User: The target is the sulfurtransferase TusA from Burkholderiales.

Target sequence: MSASDATGGAGELPAHQHEVDATGLNCPLPILRAKKALAQMGSGDVLRVLTTDPNAVRDFQAFSRQTGNALLAQQSDDGRTAHFLRRR

Starting binder: DEDEDEDDEEDLEILDRIEKILRKLQKIQERIIERIIDKYEKSGGSSSEVEKLVERLRQRFSKKQFNILLKILDKADD

The two are predicted to dock like this:
Amino acid sequence: MSASDATGGAGELPAHQHEVDATGLNCPLPILRAKKALAQMGSGDVLRVLTTDPNAVRDFQAFSRQTGNALLAQQSDDGRTAHFLRRR
Amino acid sequence: DEDEDEDDEEDLEILDRIEKILRKLQKIQERIIERIIDKYEKSGGSSSEVEKLVERLRQRFSKKQFNILLKILDKADD
């Protein structure tokens, strides 16, 4: 057994350089907050976005497909979801 | 000074403006939902039917707002 199942930023989640708290916001406002943060990031940087609206899961998936910002991971925990996006 | 980040700065202003519009739109949508609830209750509609109607409307609004936002963002990248 290895300690690789430990949580270094929640286990196998990507490292991130930027974070946005979009909890409490109704979709699609979290998408807009993420886009604003991505616009201020360099290509290849990773943004961690926190949300509470269940619709954000599908919305970030569609956002990633439409804009080319890679959705690296989504991790839900106790009514919150962290979305990890890499700036194209 | 090189203006290589001109699109990024205009993008931030545009995104801020879009956020203001979306906030206003969400307020308008809640007012519309309130009016529909009032009309439905005045016609004798049940609480259960109103809840289902409100959920459908909120889902439609959310989907429309998201699709419009993606379309705007795609054009801004052109």

Model: All structures and binding effects here are computational predictions, not experimental measurements.

User: The first round is L15Y, in the binder's first helix, where Leu15 rests against the target's Leu32, Lys35 and Lys36. True or false: the binder is no longer predicted to bind as well.

Model: False; it is predicted to bind better. Tyr15 keeps those contacts, reaches target Ala39 and hydrogen-bonds to Lys35. Nearby, binder Glu19 loses its salt bridge to target Lys36, while binder Gln26 gains a hydrogen bond to the backbone of target Cys27. Tyrosine probably suits this spot because its ring covers more of the target helix while offering a polar tip. This becomes the working design.

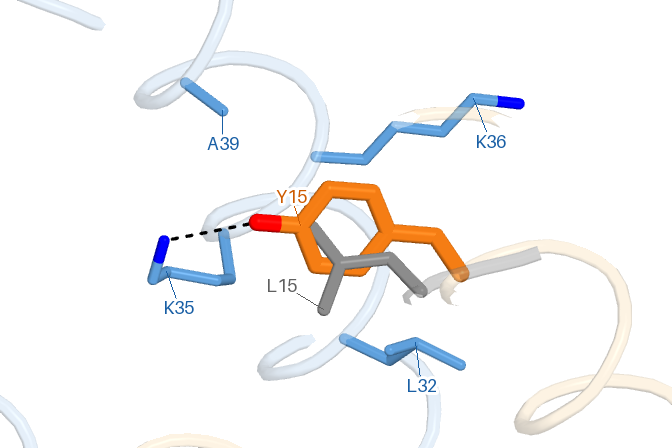
L15Y beside target Leu32, Lys35, Lys36 and Ala39, with the old side chain gray, the new one orange and target residues blue. Throughout, dashed lines are the polar contacts of just the one model drawn; the description keeps to bonds found in a majority of the models.

User: In the second helix, Gln59 hydrogen-bonds to target Arg58, and Leu70 lies against target Phe63 and Gln66. What is the net effect of Q59M with L70R?

Model: A net loss in predicted binding. Met59 finds no steady partner, Arg70 only grazes Gln66, and binder Tyr15 loses its hydrogen bond. A charged arginine may be a poor neighbour for Phe63, but either substitution could be responsible. Neither is kept.

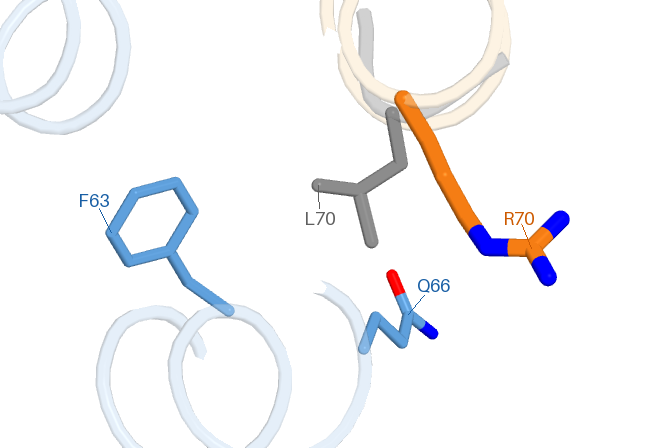
L70R with target Phe63 and Gln66.

User: Also in the second helix, Ser62 brushes target Cys27, Asn55 and Asp59, while Leu73 touches target Lys35. Does S62A with L73F make this a weaker binder?

Model: No, a stronger one in the predictions. Ala62 settles against Cys27, and Phe73 spans target Leu32, Lys35 and Phe63. The ring plausibly fills a hydrophobic patch better than leucine, and alanine favors a helix, though their contributions cannot be separated here. Both join the working design.

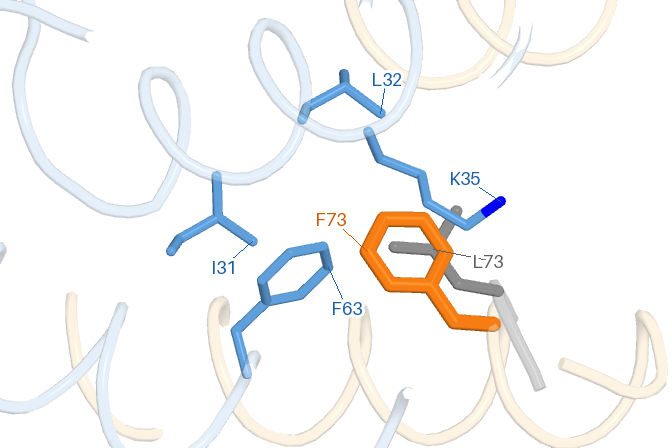
L73F with target Ile31, Leu32, Lys35 and Phe63.

User: Next come Y15S and F73L. Tyr15 covers target Leu32, Lys35, Lys36 and Ala39, and Phe73 has the contacts just described. True or false: predicted binding falls below that of the working design.

Model: True, and by a large margin. Ser15 touches only Lys36 and Leu73 only Lys35, while binder Leu70 loses target Phe63. Removing both rings probably strips away much of the packing around Leu32. The working design stays as it is.

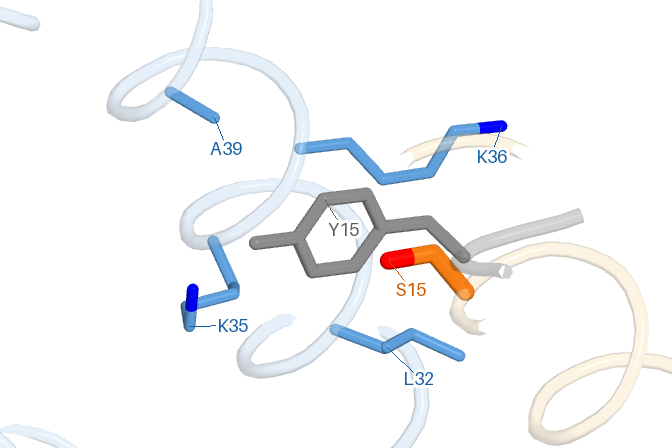
Y15S with target Leu32, Lys35, Lys36 and Ala39.

User: Binder Leu70 contacts target Phe63 and Gln66, with a backbone hydrogen bond to the latter. What is the net effect of L70F?

Model: A net loss in computed binding, so leucine stays. Phe70 touches both residues and adds target Ala62, but the hydrogen bond is gone. The bulkier ring may shift the helix enough to break it, so reaching more residues need not mean fitting better.

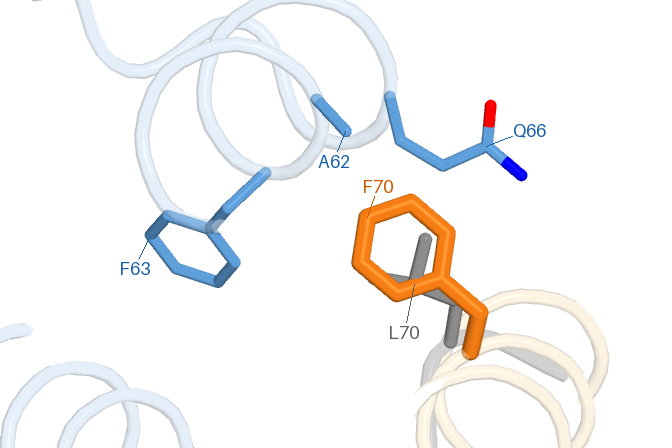
L70F with target Ala62, Phe63 and Gln66.

User: Phe66, in the binder's second helix, sits among target Pro28, Ile31, Asp59 and Ala62. Does F66H weaken binding?

Model: Yes, it is predicted to be weaker. His66 retains only Asp59. The smaller, more polar ring seems unable to cover the nonpolar surface formed by the proline, isoleucine and alanine. Phe66 is retained.

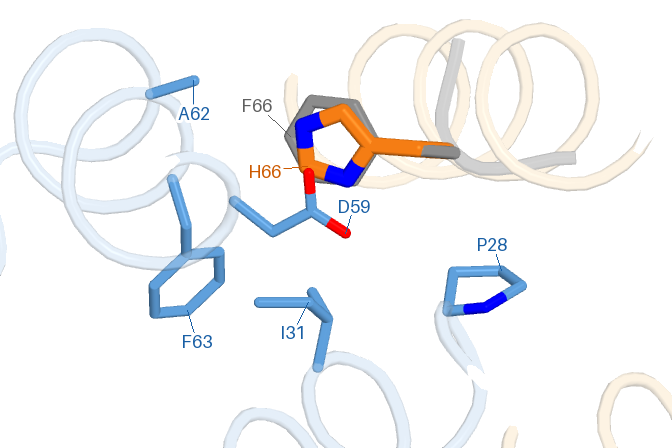
F66H with target Pro28, Ile31, Asp59, Ala62 and Phe63.

User: In the working design, Gln59 hydrogen-bonds to target Asn55, and Phe73 meets target Leu32, Lys35 and Phe63. True or false: with Q59P and F73S, the binder no longer binds as well.

Model: True, it is predicted to bind far less well, and both are discarded. Pro59 merely skims target Arg58, and Ser73 keeps only Lys35. Serine is probably too small for the patch, while proline, lacking a backbone amide hydrogen, may disturb the second helix.

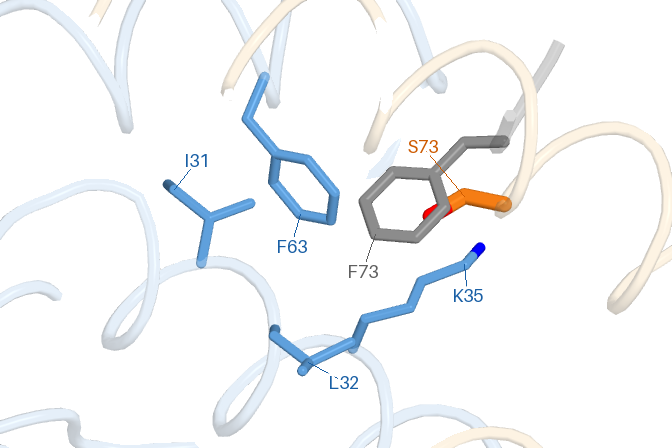
F73S with target Ile31, Leu32, Lys35 and Phe63.

User: What is the net effect of F73S alone, replacing that same ring against target Leu32, Lys35 and Phe63?

Model: A net loss in predicted binding, though a milder one than for the pair. Ser73 again touches only Lys35, and binder Tyr15 loses its hydrogen bond to that lysine. This isolates the value of Phe73, which stays, and suggests that the proline does harm of its own.

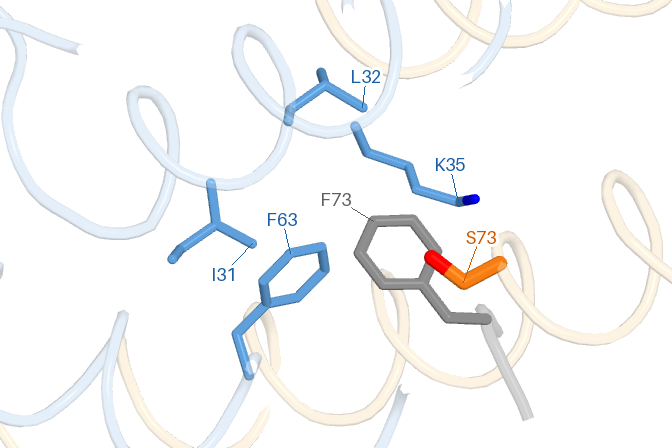
F73S beside target Ile31, Leu32, Lys35 and Phe63.

User: Ile18, in the first helix, leans on target Leu32, while binder Leu70 meets target Phe63 and Gln66. Does I18K with L70V make a weaker binder?

Model: Yes, much weaker as modelled. Lys18 still touches Leu32, but Val70 loses Phe63 and the backbone hydrogen bond to Gln66, and binder Tyr15's hydrogen bond disappears too. A charge beside a hydrophobic residue could hurt, as could a short, beta-branched valine in a helix. Neither is carried forward.

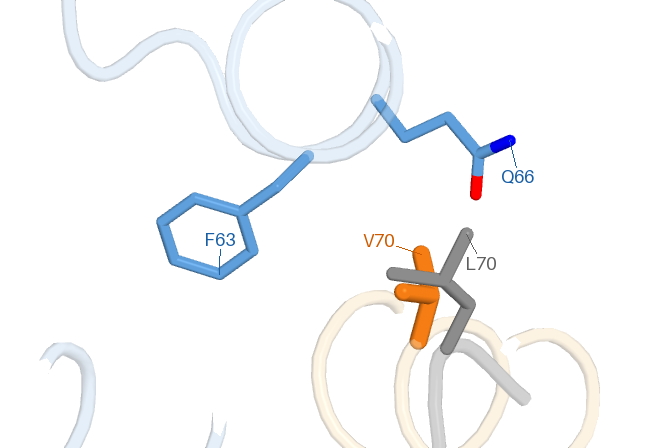
L70V with target Phe63 and Gln66.

User: F73Y adds a hydroxyl to the ring lying on target Leu32, Lys35 and Phe63. True or false: this binds less well than the working design.

Model: True, predicted binding drops. Tyr73 contacts only Lys35. Binder Tyr15 also loses Leu32 and its hydrogen bond, and binder Leu70 loses Phe63. The hydroxyl is probably hard to accommodate in this nonpolar patch, displacing the ring and its neighbours. Phenylalanine stays.

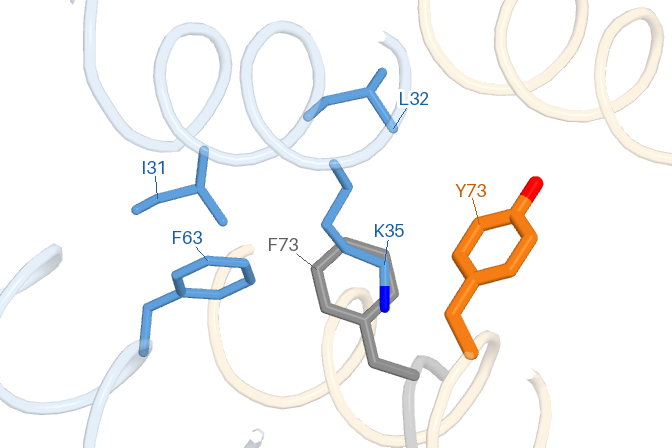
F73Y with target Ile31, Leu32, Lys35 and Phe63.

User: Binder Tyr15 lies across target Leu32, Lys35, Lys36 and Ala39, hydrogen-bonding to Lys35. What is the net effect of Y15Q?

Model: A large net loss in predicted binding, so it is dropped. Gln15 touches only Lys36, and binder Leu12, Glu19 and Leu70 also lose some packing. Glutamine can form hydrogen bonds, but that ability apparently cannot replace the broad surface of a ring.

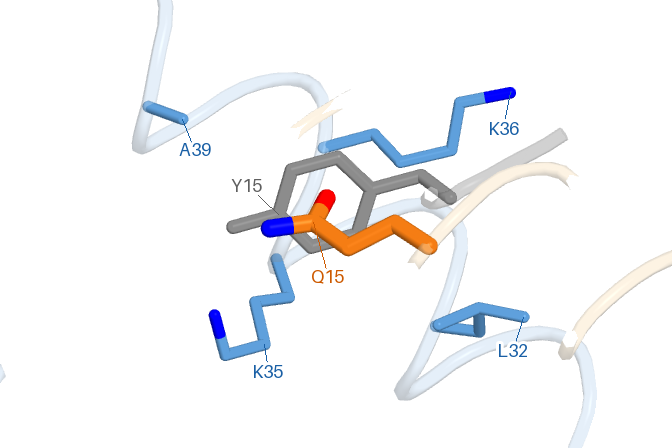
Y15Q with target Leu32, Lys35, Lys36 and Ala39.

User: Gln65, in the second helix, touches Pro28 in a target loop. Does Q65N make this a weaker binder?

Model: No, it is predicted to be stronger. Asn65 still touches Pro28, and binder Leu22 now reaches that proline too. The shorter side chain may let the loop sit closer, but the Leu22 contact also appears in variants that fare badly, so the contacts do not fully explain the gain. Q65N enters the working design.

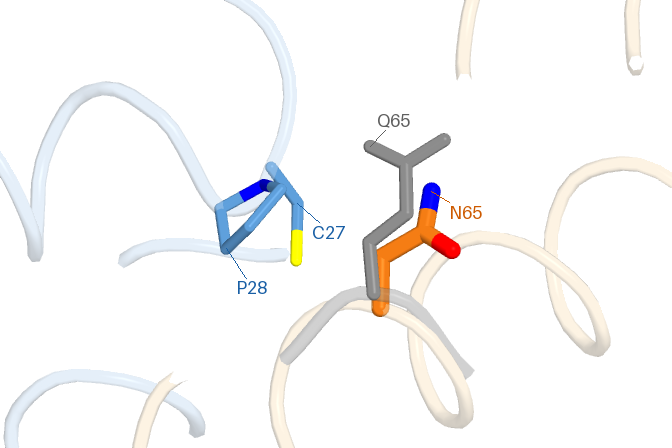
Q65N with target Cys27 and Pro28.

User: Y15V puts a small hydrophobic side chain where tyrosine meets target Leu32, Lys35, Lys36 and Ala39. True or false: the binder no longer binds as well.

Model: True, it is expected to bind far less well. The prediction gives no reliable placement for the binder, so its new contacts cannot be described. Together with the serine and glutamine variants, this suggests that the position needs reach as well as nonpolar surface. Tyr15 remains.

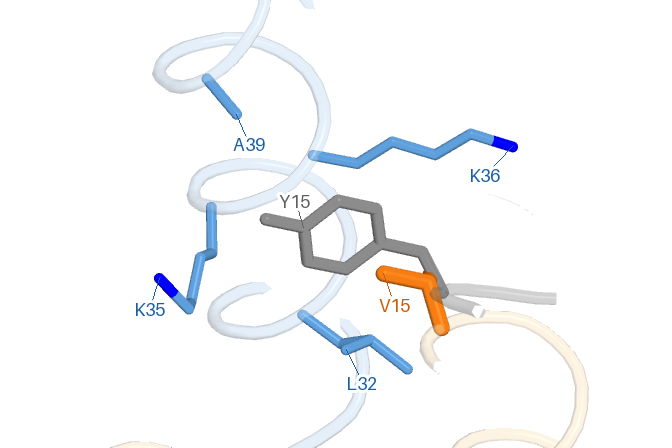
Y15V with target Leu32, Lys35, Lys36 and Ala39.

User: Early in the first helix, Leu12 rests on target Lys36 and Gln40, and Asp16 forms a salt bridge with that lysine. What is the net effect of L12N with D16N?

Model: A net loss in modelled binding. Asn12 only grazes Lys36 and Gln40, and Asn16 hardly meets Lys36. Nonpolar packing and a charge pair vanish together, so either or both may account for the result. Both original residues stay.

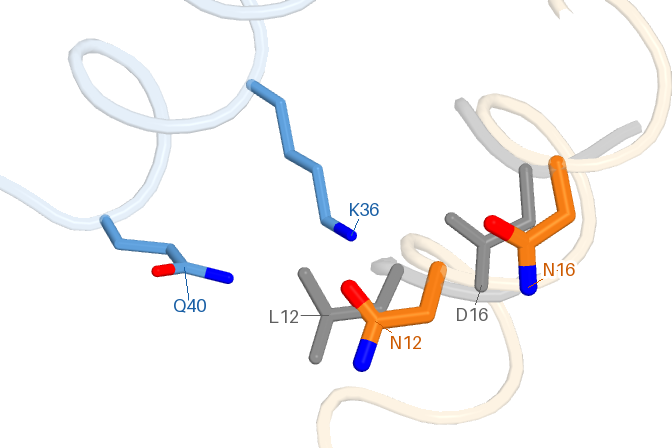
L12N and D16N with target Lys36 and Gln40.

User: Binder Phe66 still contacts target Pro28, Ile31, Asp59 and Ala62. Does F66W weaken binding?

Model: Yes, greatly, according to the predictions. Trp66 keeps Pro28, Ile31 and Asp59 but loses the target's Ala62, while the binder's own Ala62 comes off target Cys27. The larger ring may wedge the second helix away. With histidine also faring worse, phenylalanine appears to match this site in both size and polarity, and it is kept.

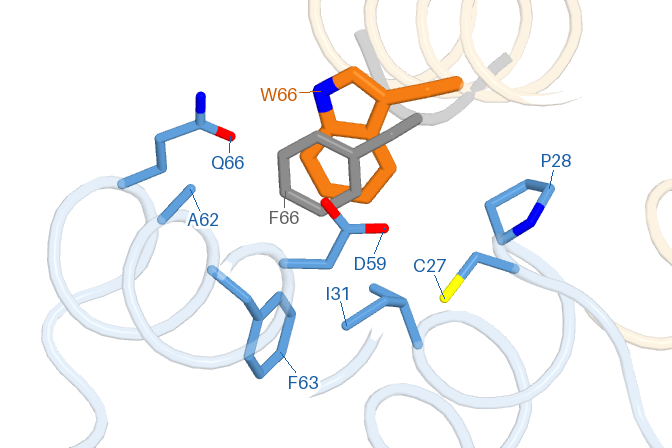
F66W with target Cys27, Pro28, Ile31, Asp59, Ala62, Phe63 and Gln66.

User: Glu19, in the first helix, touches target Leu32 and forms a salt bridge with target Arg33. True or false: with E19D, the binder falls short of the working design.

Model: True, it is predicted to bind less well. Asp19 keeps both interactions, so the contacts do not explain the loss. Aspartate's shorter reach or lower helix propensity might contribute. Glu19 stays.

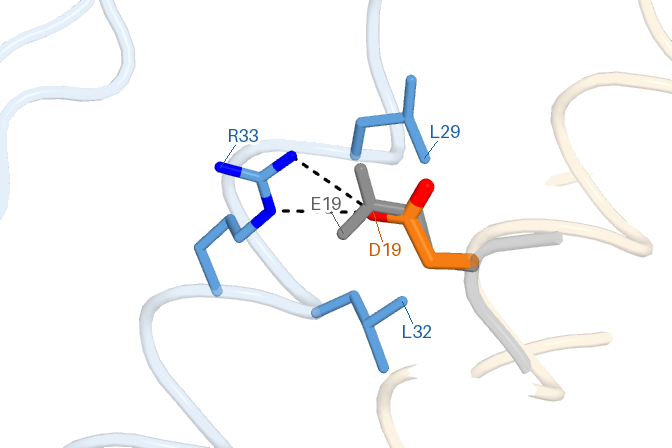
E19D with target Leu29, Leu32 and Arg33.

User: Which design comes out best overall?

Model: The one carrying L15Y, S62A, Q65N and L73F. It is predicted to bind far better than the starting binder, and its interface is modelled with confidence.

Final sequence: DEDEDEDDEEDLEIYDRIEKILRKLQKIQERIIERIIDKYEKSGGSSSEVEKLVERLRQRFAKKNFNILLKIFDKADD

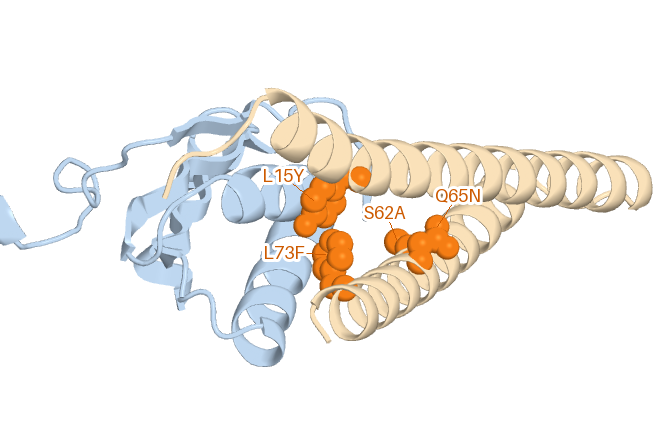
The whole final complex, with the target pale blue, the binder pale orange and side chains that differ from the start as orange spheres.

User: What does this target want from a binder?

Model: The predictions favor two helices covering the target's nonpolar Pro28, Leu29, Ile31, Leu32 and Phe63, with closely fitted aromatic rings. On the binder, that means tyrosine at 15, where it can lie along target lysines and form a hydrogen bond, and phenylalanine at 66 and 73. Binder Ile18, Leu22, Leu69 and Leu70 supply the surrounding packing, with leucine preferred to phenylalanine at 70.

Beside the target's Cys27 and Pro28, the favored design has compact residues, Asn65 and Ala62, although the alanine is never tested alone. Along the first helix, it keeps Leu12 for packing, and Asp16 and Glu19 to pair with target Lys36 and Arg33 respectively.

The predictions disfavor small or flexible polar replacements at 15, histidine or tryptophan at 66, serine or tyrosine at 73, and a shorter acid at 19. On the evidence of paired substitutions only, they also argue against positive charges at 18 and 70, valine at 70, and proline within the second helix.